# Mutating a nanobody against an Arm DNA-binding domain

The target is an Arm DNA-binding domain-containing protein from Candidatus Magnetaquicoccus inordinatus. The sequence shown may cover just one domain.

Target sequence: MIMAQGKITKRAVDAIQAGTADQFLWDTDLKGFGLKTTTAGKKMYIIQYRHSNRLRRYTIGAHGVLTPEQARKEAIDLLAKVANGEDPAE

The site combines a helical surface running from E69 to N84, strand residues Q48 to R50 and L55, and loop residues T28 to G32 and N53. The binder is a 121-residue nanobody with three binding loops, CDR1 to CDR3.

Starting nanobody: QVQLQESGGGLVQAGGSLRLSCAASGRTDDDGFIGWFRQAPGKEREFVAAIIWGGKHTNYADSVKGRFTISRDNAKNTVYLQMNSLKPEDTAVYYCAALEFGGKGAVQFYWGQGTQVTVSS

The predicted pose of the binder on its target:
Amino acid sequence: MIMAQGKITKRAVDAIQAGTADQFLWDTDLKGFGLKTTTAGKKMYIIQYRHSNRLRRYTIGAHGVLTPEQARKEAIDLLAKVANGEDPAE
Amino acid sequence: QVQLQESGGGLVQAGGSLRLSCAASGRTDDDGFIGWFRQAPGKEREFVAAIIWGGKHTNYADSVKGRFTISRDNAKNTVYLQMNSLKPEDTAVYYCAALEFGGKGAVQFYWGQGTQVTVSS
Repeated sequence: MIMAQGKITKRAVDAIQAGTADQFLWDTDLKGFGLKTTTAGKKMYIIQYRHSNRLRRYTIGAHGVLTPEQARKEAIDLLAKVANGEDPAE
Repeated sequence: QVQLQESGGGLVQAGGSLRLSCAASGRTDDDGFIGWFRQAPGKEREFVAAIIWGGKHTNYADSVKGRFTISRDNAKNTVYLQMNSLKPEDTAVYYCAALEFGGKGAVQFYWGQGTQVTVSS
């Protein structure tokens, strides 16, 4: 598992190459918003949050279907639901 | 520990304006999400507007686009919601919320006490 922090932009996401382990890029602009790149090269936008003291991860959608900006907007909406007590990953 | 204090609510006639403030204390590094939510009587709390790190990104609910503006004063650690062209449908308790970083990319939210906005027709 490889983890990094940085601003999630189209340029940054497009530059990521698949490796021998899953990779995570955590957005510096919106905490809890990230990008997972699998060993097969799939790039998925995610959110990660605590719900009932448990760590939860929800997949928003694929890079290419969503732009980074669209995914960040979706992440804001989903995190708003988490703030209201919902668990999108349920 | 972060504490959020809302202010600026009140009674206003339709078409009027109000500016809400959310002062954050107990935080040395503001990152990520700070925003406004509202809850009308008998309804679920809903997202209104958010501002992200350094004021570079704003996001608005469709119902308030073009009427409300969120902004941030980093020096005062305060977020503002300028509400123009207010409608009776905007009547609600308005809450400020900010992210708490829970480690390893996880987040949870801090909430203020809320401030009442009442828009009379």

Residues are numbered sequentially along each chain, without an antibody numbering scheme. Every structure and every shift in binding described here comes from computation, not experiment.

Each step mutates the template, meaning the best design so far. The first template is the starting nanobody, which has no reliably modelled position on the target.

## Step 1: I52H/N59W

What happens when two CDR2 positions take aromatic rings?

Prediction: The variant comes out behind. Histidine makes binder position 52 more polar and tryptophan makes 59 much bulkier, but neither design docks reliably, so contacts cannot explain the result.

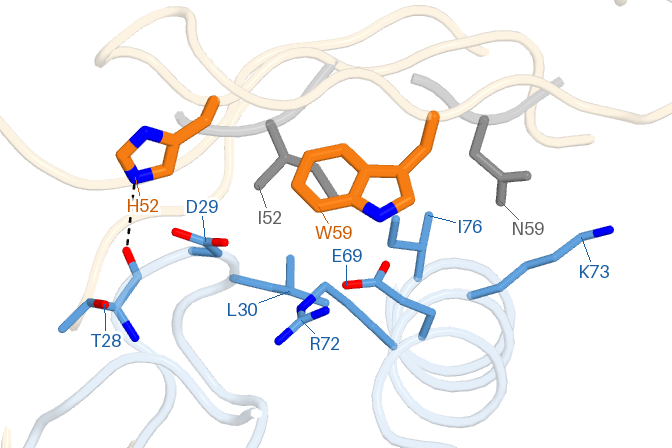
I52H/N59W near target L30, R72, K73 and I76, with old side chains gray, new ones orange and target residues blue. The close-ups each come from a single predicted structure, whose polar contacts are dashed; the text follows the consensus of the predictions, so the two can differ.

## Step 2: Q108I/F109W

How does a more hydrophobic, bulkier end to CDR3 fare?

Prediction: Computed binding goes down. The pair removes a polar amide and enlarges a ring. Docking remains uncertain, leaving the cause open.

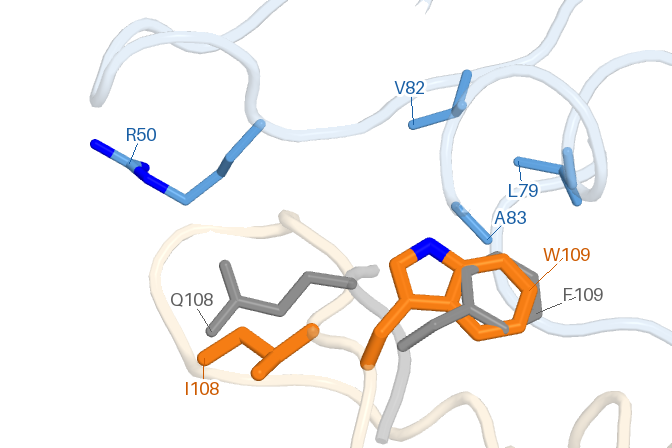
Q108I/F109W with target R50, L79, V82 and A83.

## Step 3: N59Y/Q108Y

What if an amide in CDR2 and another in CDR3 both become tyrosine?

Prediction: This design is predicted to bind worse. Tyrosine can still form hydrogen bonds but needs more room. With no trustworthy complex, neither mutation can be singled out.

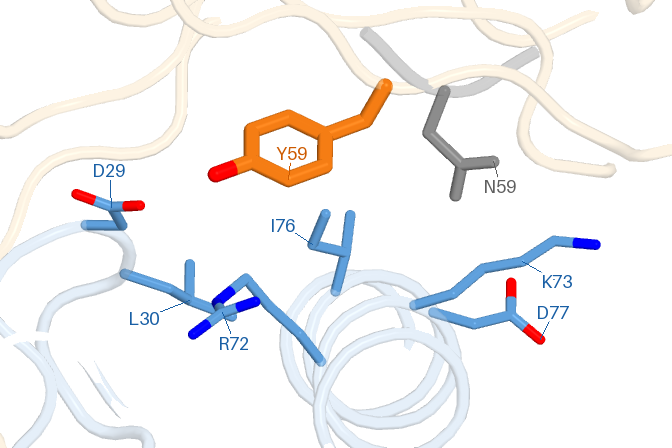
N59Y with target R72, K73, I76 and D77.

## Step 4: L99I/F109L

Does reshaping two hydrophobic CDR3 residues matter?

Prediction: The pair falls behind the template. Binder position 99 branches nearer the backbone and 109 loses its ring, but again there are no dependable contacts to interpret.

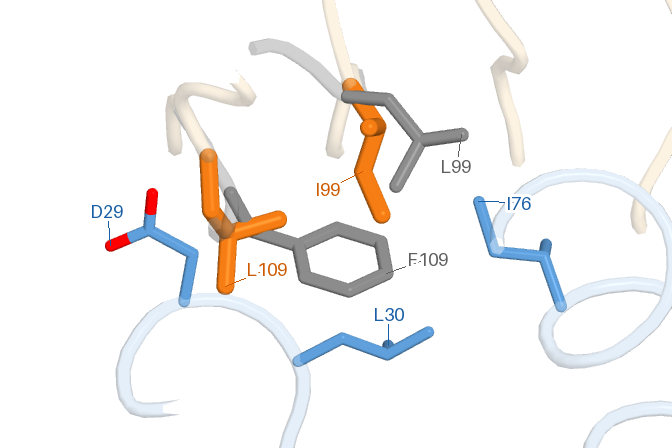
L99I/F109L with target D29, L30 and I76, the old binder overlaid on the new pose.

## Step 5: F33L/I52N

What follows from a smaller residue in CDR1 and a polar one in CDR2?

Prediction: Computed binding drops. The placement of the nanobody is still unresolved, so the reason is unknown, and the starting sequence remains the template.

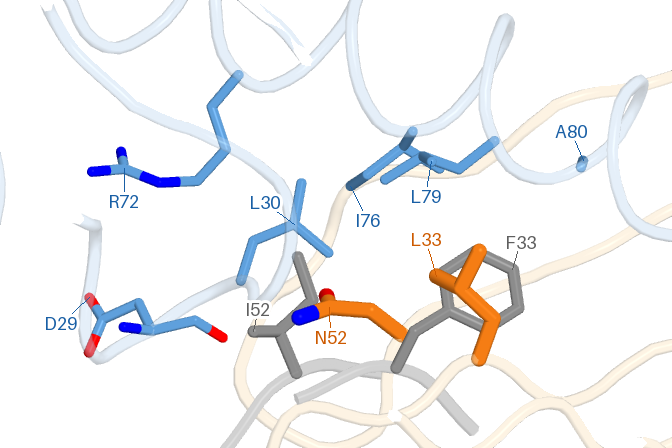
F33L/I52N with target L30, R72, I76 and L79.

## Step 6: T58S/F109A

What does trimming side chains in CDR2 and CDR3 do?

Prediction: This variant comes out ahead, and the nanobody now docks in a credible position. Binder A109 rests against target A83, while S58 makes no consistent contact.

A methyl group may fit this helical surface more easily than a ring. That agrees with the earlier setbacks involving tryptophan and leucine at 109, though no variant changes this position alone. Both mutations enter the template.

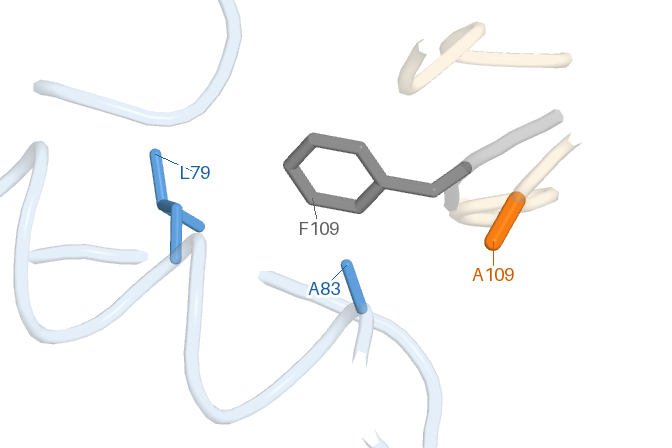
F109A with target L79 and A83.

## Step 7: H57E/G105A

How does an acid in CDR2 combine with an extra methyl group in CDR3?

Prediction: Computed binding goes up. Binder G105 only grazes target Q48 and L55, whereas A105 lies against target W26. Binder H57 leans on target R72, but E57 has no stable partner in this model. Binder D31 also moves against target D29, bringing like charges together.

Alanine may add packing and stiffen the loop, although its share cannot be separated from the glutamate's. Both are carried forward.

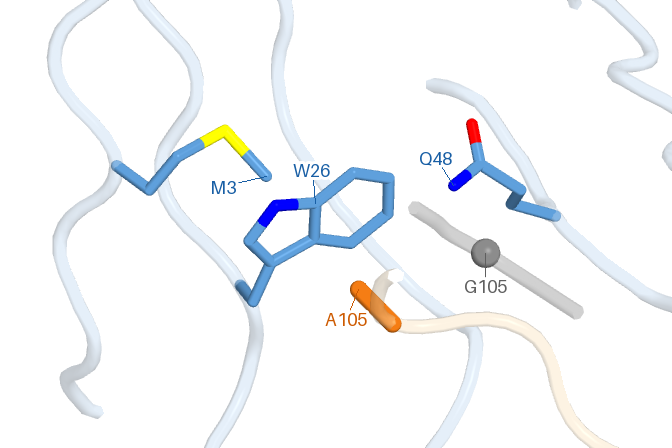
G105A with target M3, W26 and Q48, the old binder overlaid on the new pose.

## Step 8: E100R/V107P

What happens when CDR3 takes a charge reversal and a proline?

Prediction: The design is predicted to bind worse, and the nanobody shifts on the target. Binder E100 forms a salt bridge with target K31, while R100 finds no lasting contact. Binder V107 touches target K31, G32 and Y49 and makes backbone hydrogen bonds with Q48 and R50. P107 keeps only the Y49 contact.

Proline has no backbone NH to donate and restricts the chain, so it plausibly disrupts pairing with the target strand. Arginine may also be repelled by target K31. The template stays as it is.

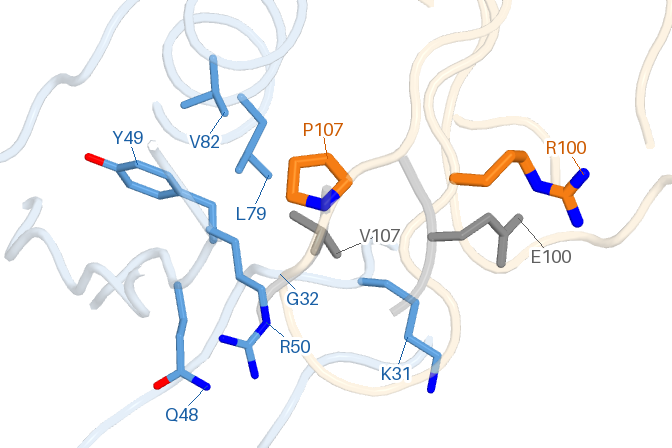
E100R/V107P with target K31, G32, Q48, Y49 and R50.

## Step 9: F101I

How does a branched side chain compare with a ring at this CDR3 position?

Prediction: Isoleucine comes out ahead. Both residues lie against target K31, whose hydrocarbon stem offers a nonpolar surface. Elsewhere, binder F33 gains contact with target L79, and binder E57 settles against target R72, close to the like-charged D29. Binder E100 loses its salt bridge, G102 its hydrogen bond to target R50, and F37 its contact with target A83.

The smaller residue may let the whole interface seat better, and the E100 salt bridge appears dispensable. F101I joins the template.

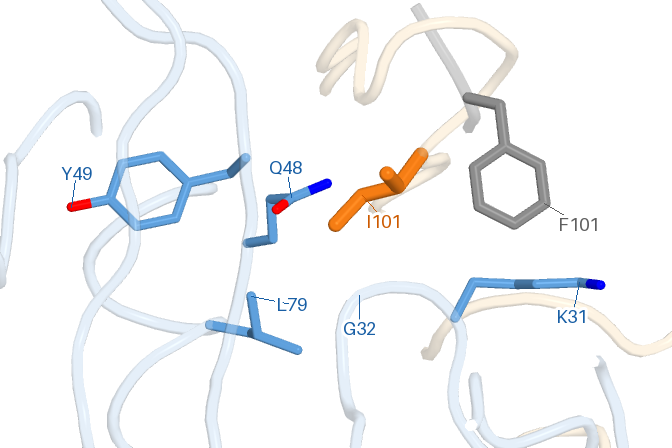
F101I with target K31, G32, Y49 and L79.

## Step 10: G32Y/F33W

What is the effect of enlarging two neighbors in CDR1?

Prediction: Computed binding falls sharply, and the complex is no longer reliably modelled. In the template, binder G32 just brushes target D29 and L30, and binder F33 nestles among target L30, L79 and A80. Larger rings probably crowd this patch, though losing glycine's flexibility could also matter. Neither mutation is kept.

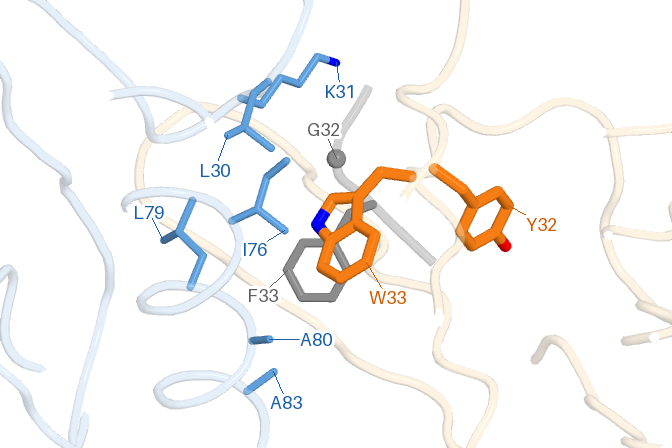
G32Y/F33W with target L30, I76, L79 and A80.

## Step 11: I101L/K104F

What if CDR3 swaps isoleucine for leucine and lysine for phenylalanine?

Prediction: The variant comes out behind. Binder L101 keeps the contact with target K31. Binder F104 reaches target M3, Q5 and W26, and the backbone hydrogen bond at this position moves from target R50 to Q48. Binder A106 now pairs with the target strand, while A105 loses its backbone bond to R50 and V107 leaves Y49 and V82.

The ring's new packing may come at the price of a less favorable loop alignment. The template is unchanged.

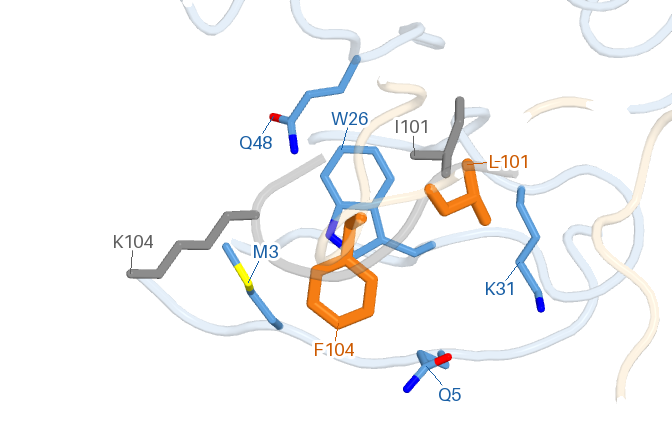
I101L/K104F with target M3, Q5, W26, K31 and Q48, the old binder overlaid on the new pose.

## Step 12: N59F/L99Y

How do aromatic residues fare at CDR2 and CDR3 positions facing the helical surface?

Prediction: This design is predicted to bind far worse and has no dependable docking. In the template, binder N59 lies against target I76 and D77, hydrogen bonding to D77 and the backbone of K73. Binder L99 covers target L79 and A83.

Phenylalanine cannot make those side-chain hydrogen bonds, and tyrosine may be too large at 99. Every ring tried at 59 is part of a losing variant, though always with a second mutation. Both changes are dropped.

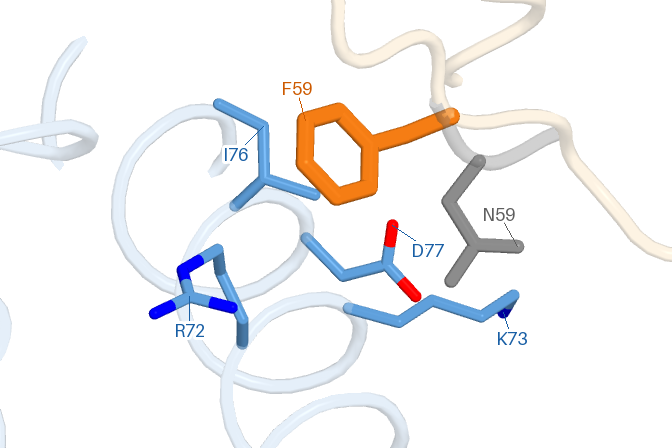
N59F with target R72, K73, I76 and D77.

## Step 13: G32K/E57K

What does adding lysines to CDR1 and CDR2 do?

Prediction: The pair lands far behind, with no credible placement on the target. In the template, binder E57 forms a salt bridge with target R72 despite the nearby acidic D29. Lysine would replace that attraction with repulsion. Binder position 32, which only skims target D29 and L30, also loses its glycine, so the charge reversal may not be the whole cause. The template stands.

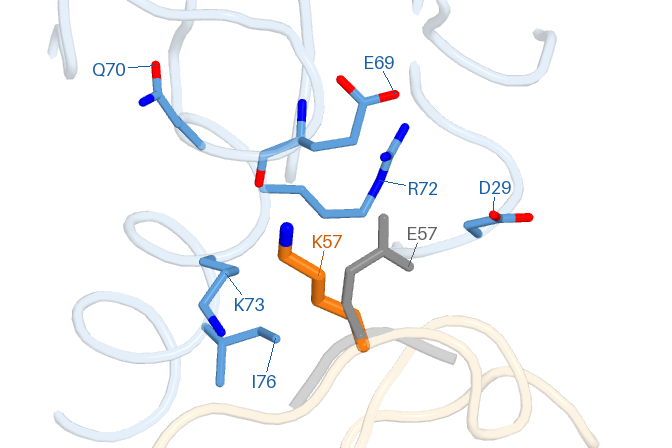
E57K with target D29, E69, R72 and K73, the two designs superimposed.

## Step 14: F33L/A106R

What happens with leucine in CDR1 and arginine in CDR3?

Prediction: Computed binding rises substantially. Binder F33 contacts target L30, L79 and A80, whereas L33 contacts L30, I76 and L79. Binder A106 grazes target R50, and R106 only lightly touches R50 and N53. Binder D31, F47 and N59 gain packing against target L30, D77 and K73, respectively. N59 loses its hydrogen bond to D77, and V107 its contact with Y49.

Leucine may fit this aliphatic patch more closely than a flat ring, although an effect of arginine cannot be excluded. F33L also appears in the losing variant of step 5, but with I52N and on a different template. F33L/A106R is carried forward.

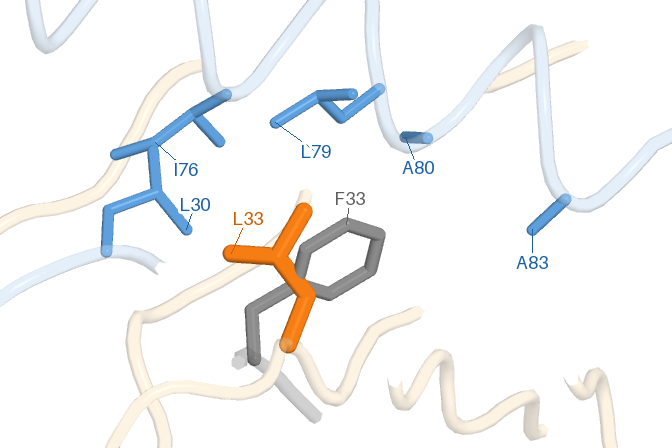
F33L with target L30, I76, L79, A80 and A83.

## Step 15: G32D/G54R

What if glycines in CDR1 and CDR2 become charged?

Prediction: The variant is predicted to bind worse. Binder position 32 has no regular contact before or after, while R54 reaches target D29, which G54 does not. Binder E57 and V107 gain contacts with target K73 and A83. However, binder D31 loses its packing on target L30 and its backbone bond with K31, and binder I52 leaves target R72.

The new side chains may disturb neighboring loop contacts. Neither is retained.

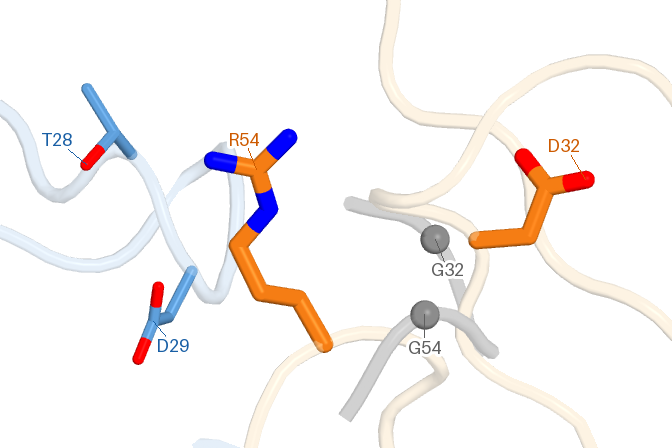
G32D/G54R with target T28 and D29.

## Step 16: K104S

Does it matter if this CDR3 lysine shrinks to serine?

Prediction: Computed binding is essentially level. Both residues hydrogen bond to target R50 through their backbone, which suggests that lysine's length and charge add little. The template keeps K104.

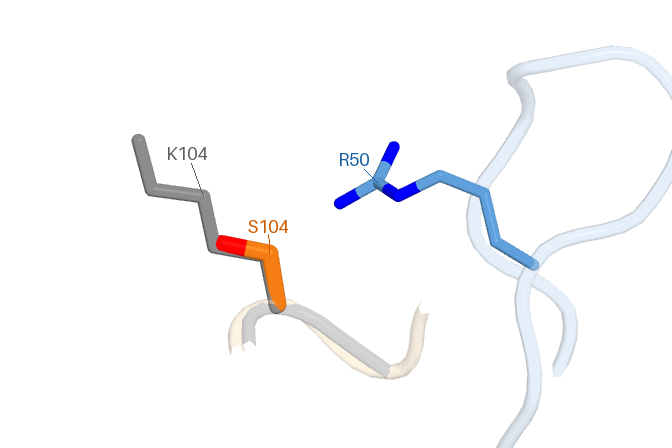
K104S with target R50.

## Step 17: G54R

How does the CDR2 arginine fare on its own?

Prediction: It comes out behind. Binder R54 again lies against target D29, and binder L33 gains target A80. Meanwhile, binder D31 loses target L30, and binder S58 loses a backbone hydrogen bond to target K73.

G54R is thus unfavorable even without G32D. Arginine forms no salt bridge with the nearby acid, and the loop may need glycine's flexibility. G54 stays.

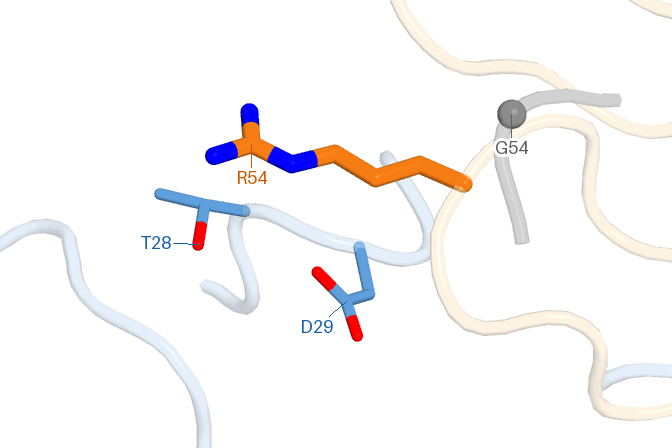
G54R with target T28 and D29.

## The final design

The best design overall comes from step 14 and carries F33L/H57E/T58S/F101I/G105A/A106R/F109A. It has a confidently modelled interface and is predicted to bind far better than the starting nanobody.

Final nanobody: QVQLQESGGGLVQAGGSLRLSCAASGRTDDDGLIGWFRQAPGKEREFVAAIIWGGKESNYADSVKGRFTISRDNAKNTVYLQMNSLKPEDTAVYYCAALEIGGKARVQAYWGQGTQVTVSS

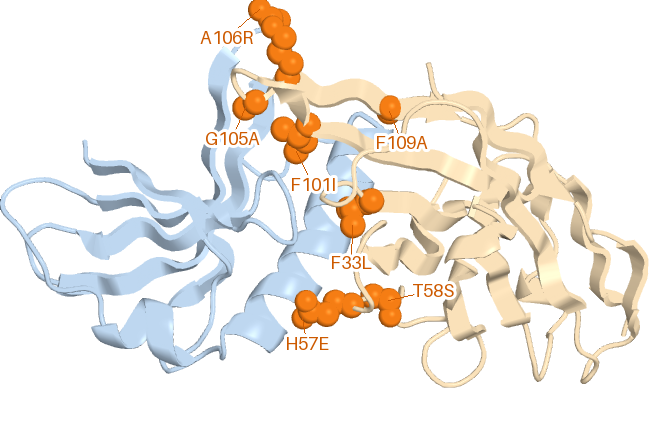
The final complex, with the target pale blue, the binder pale orange and mutated side chains as orange spheres.

## What this target wants from a binder

The predictions favor compact hydrophobic side chains over target L30 and the helical surface. Binder L33 and I52 cover L30 and I76, L99 covers L79 and A83, V107 meets V82, and A109 meets A83. Binder framework residues F37, F47 and W111 extend the packing across target D77, A80 and N84, and R45 hydrogen bonds to N84.

At the polar edge, the models favor an acid at binder 57 for target R72 and small polar residues at 58 and 59 for K73. At target K31, they prefer isoleucine to phenylalanine at binder 101, while binder D31 supplies a backbone hydrogen bond. Binder K104 and A105 hold target R50 through their backbones, and serine serves about as well at 104.

The predictions discourage arginine at binder 54. Less certainly, because these mutations come in pairs, they disfavor replacing G32, adding bulk at 33, 59, 99 or 109, and placing a polar residue at 52, a positive charge at 57 or 100, a ring at 104 or proline at 107.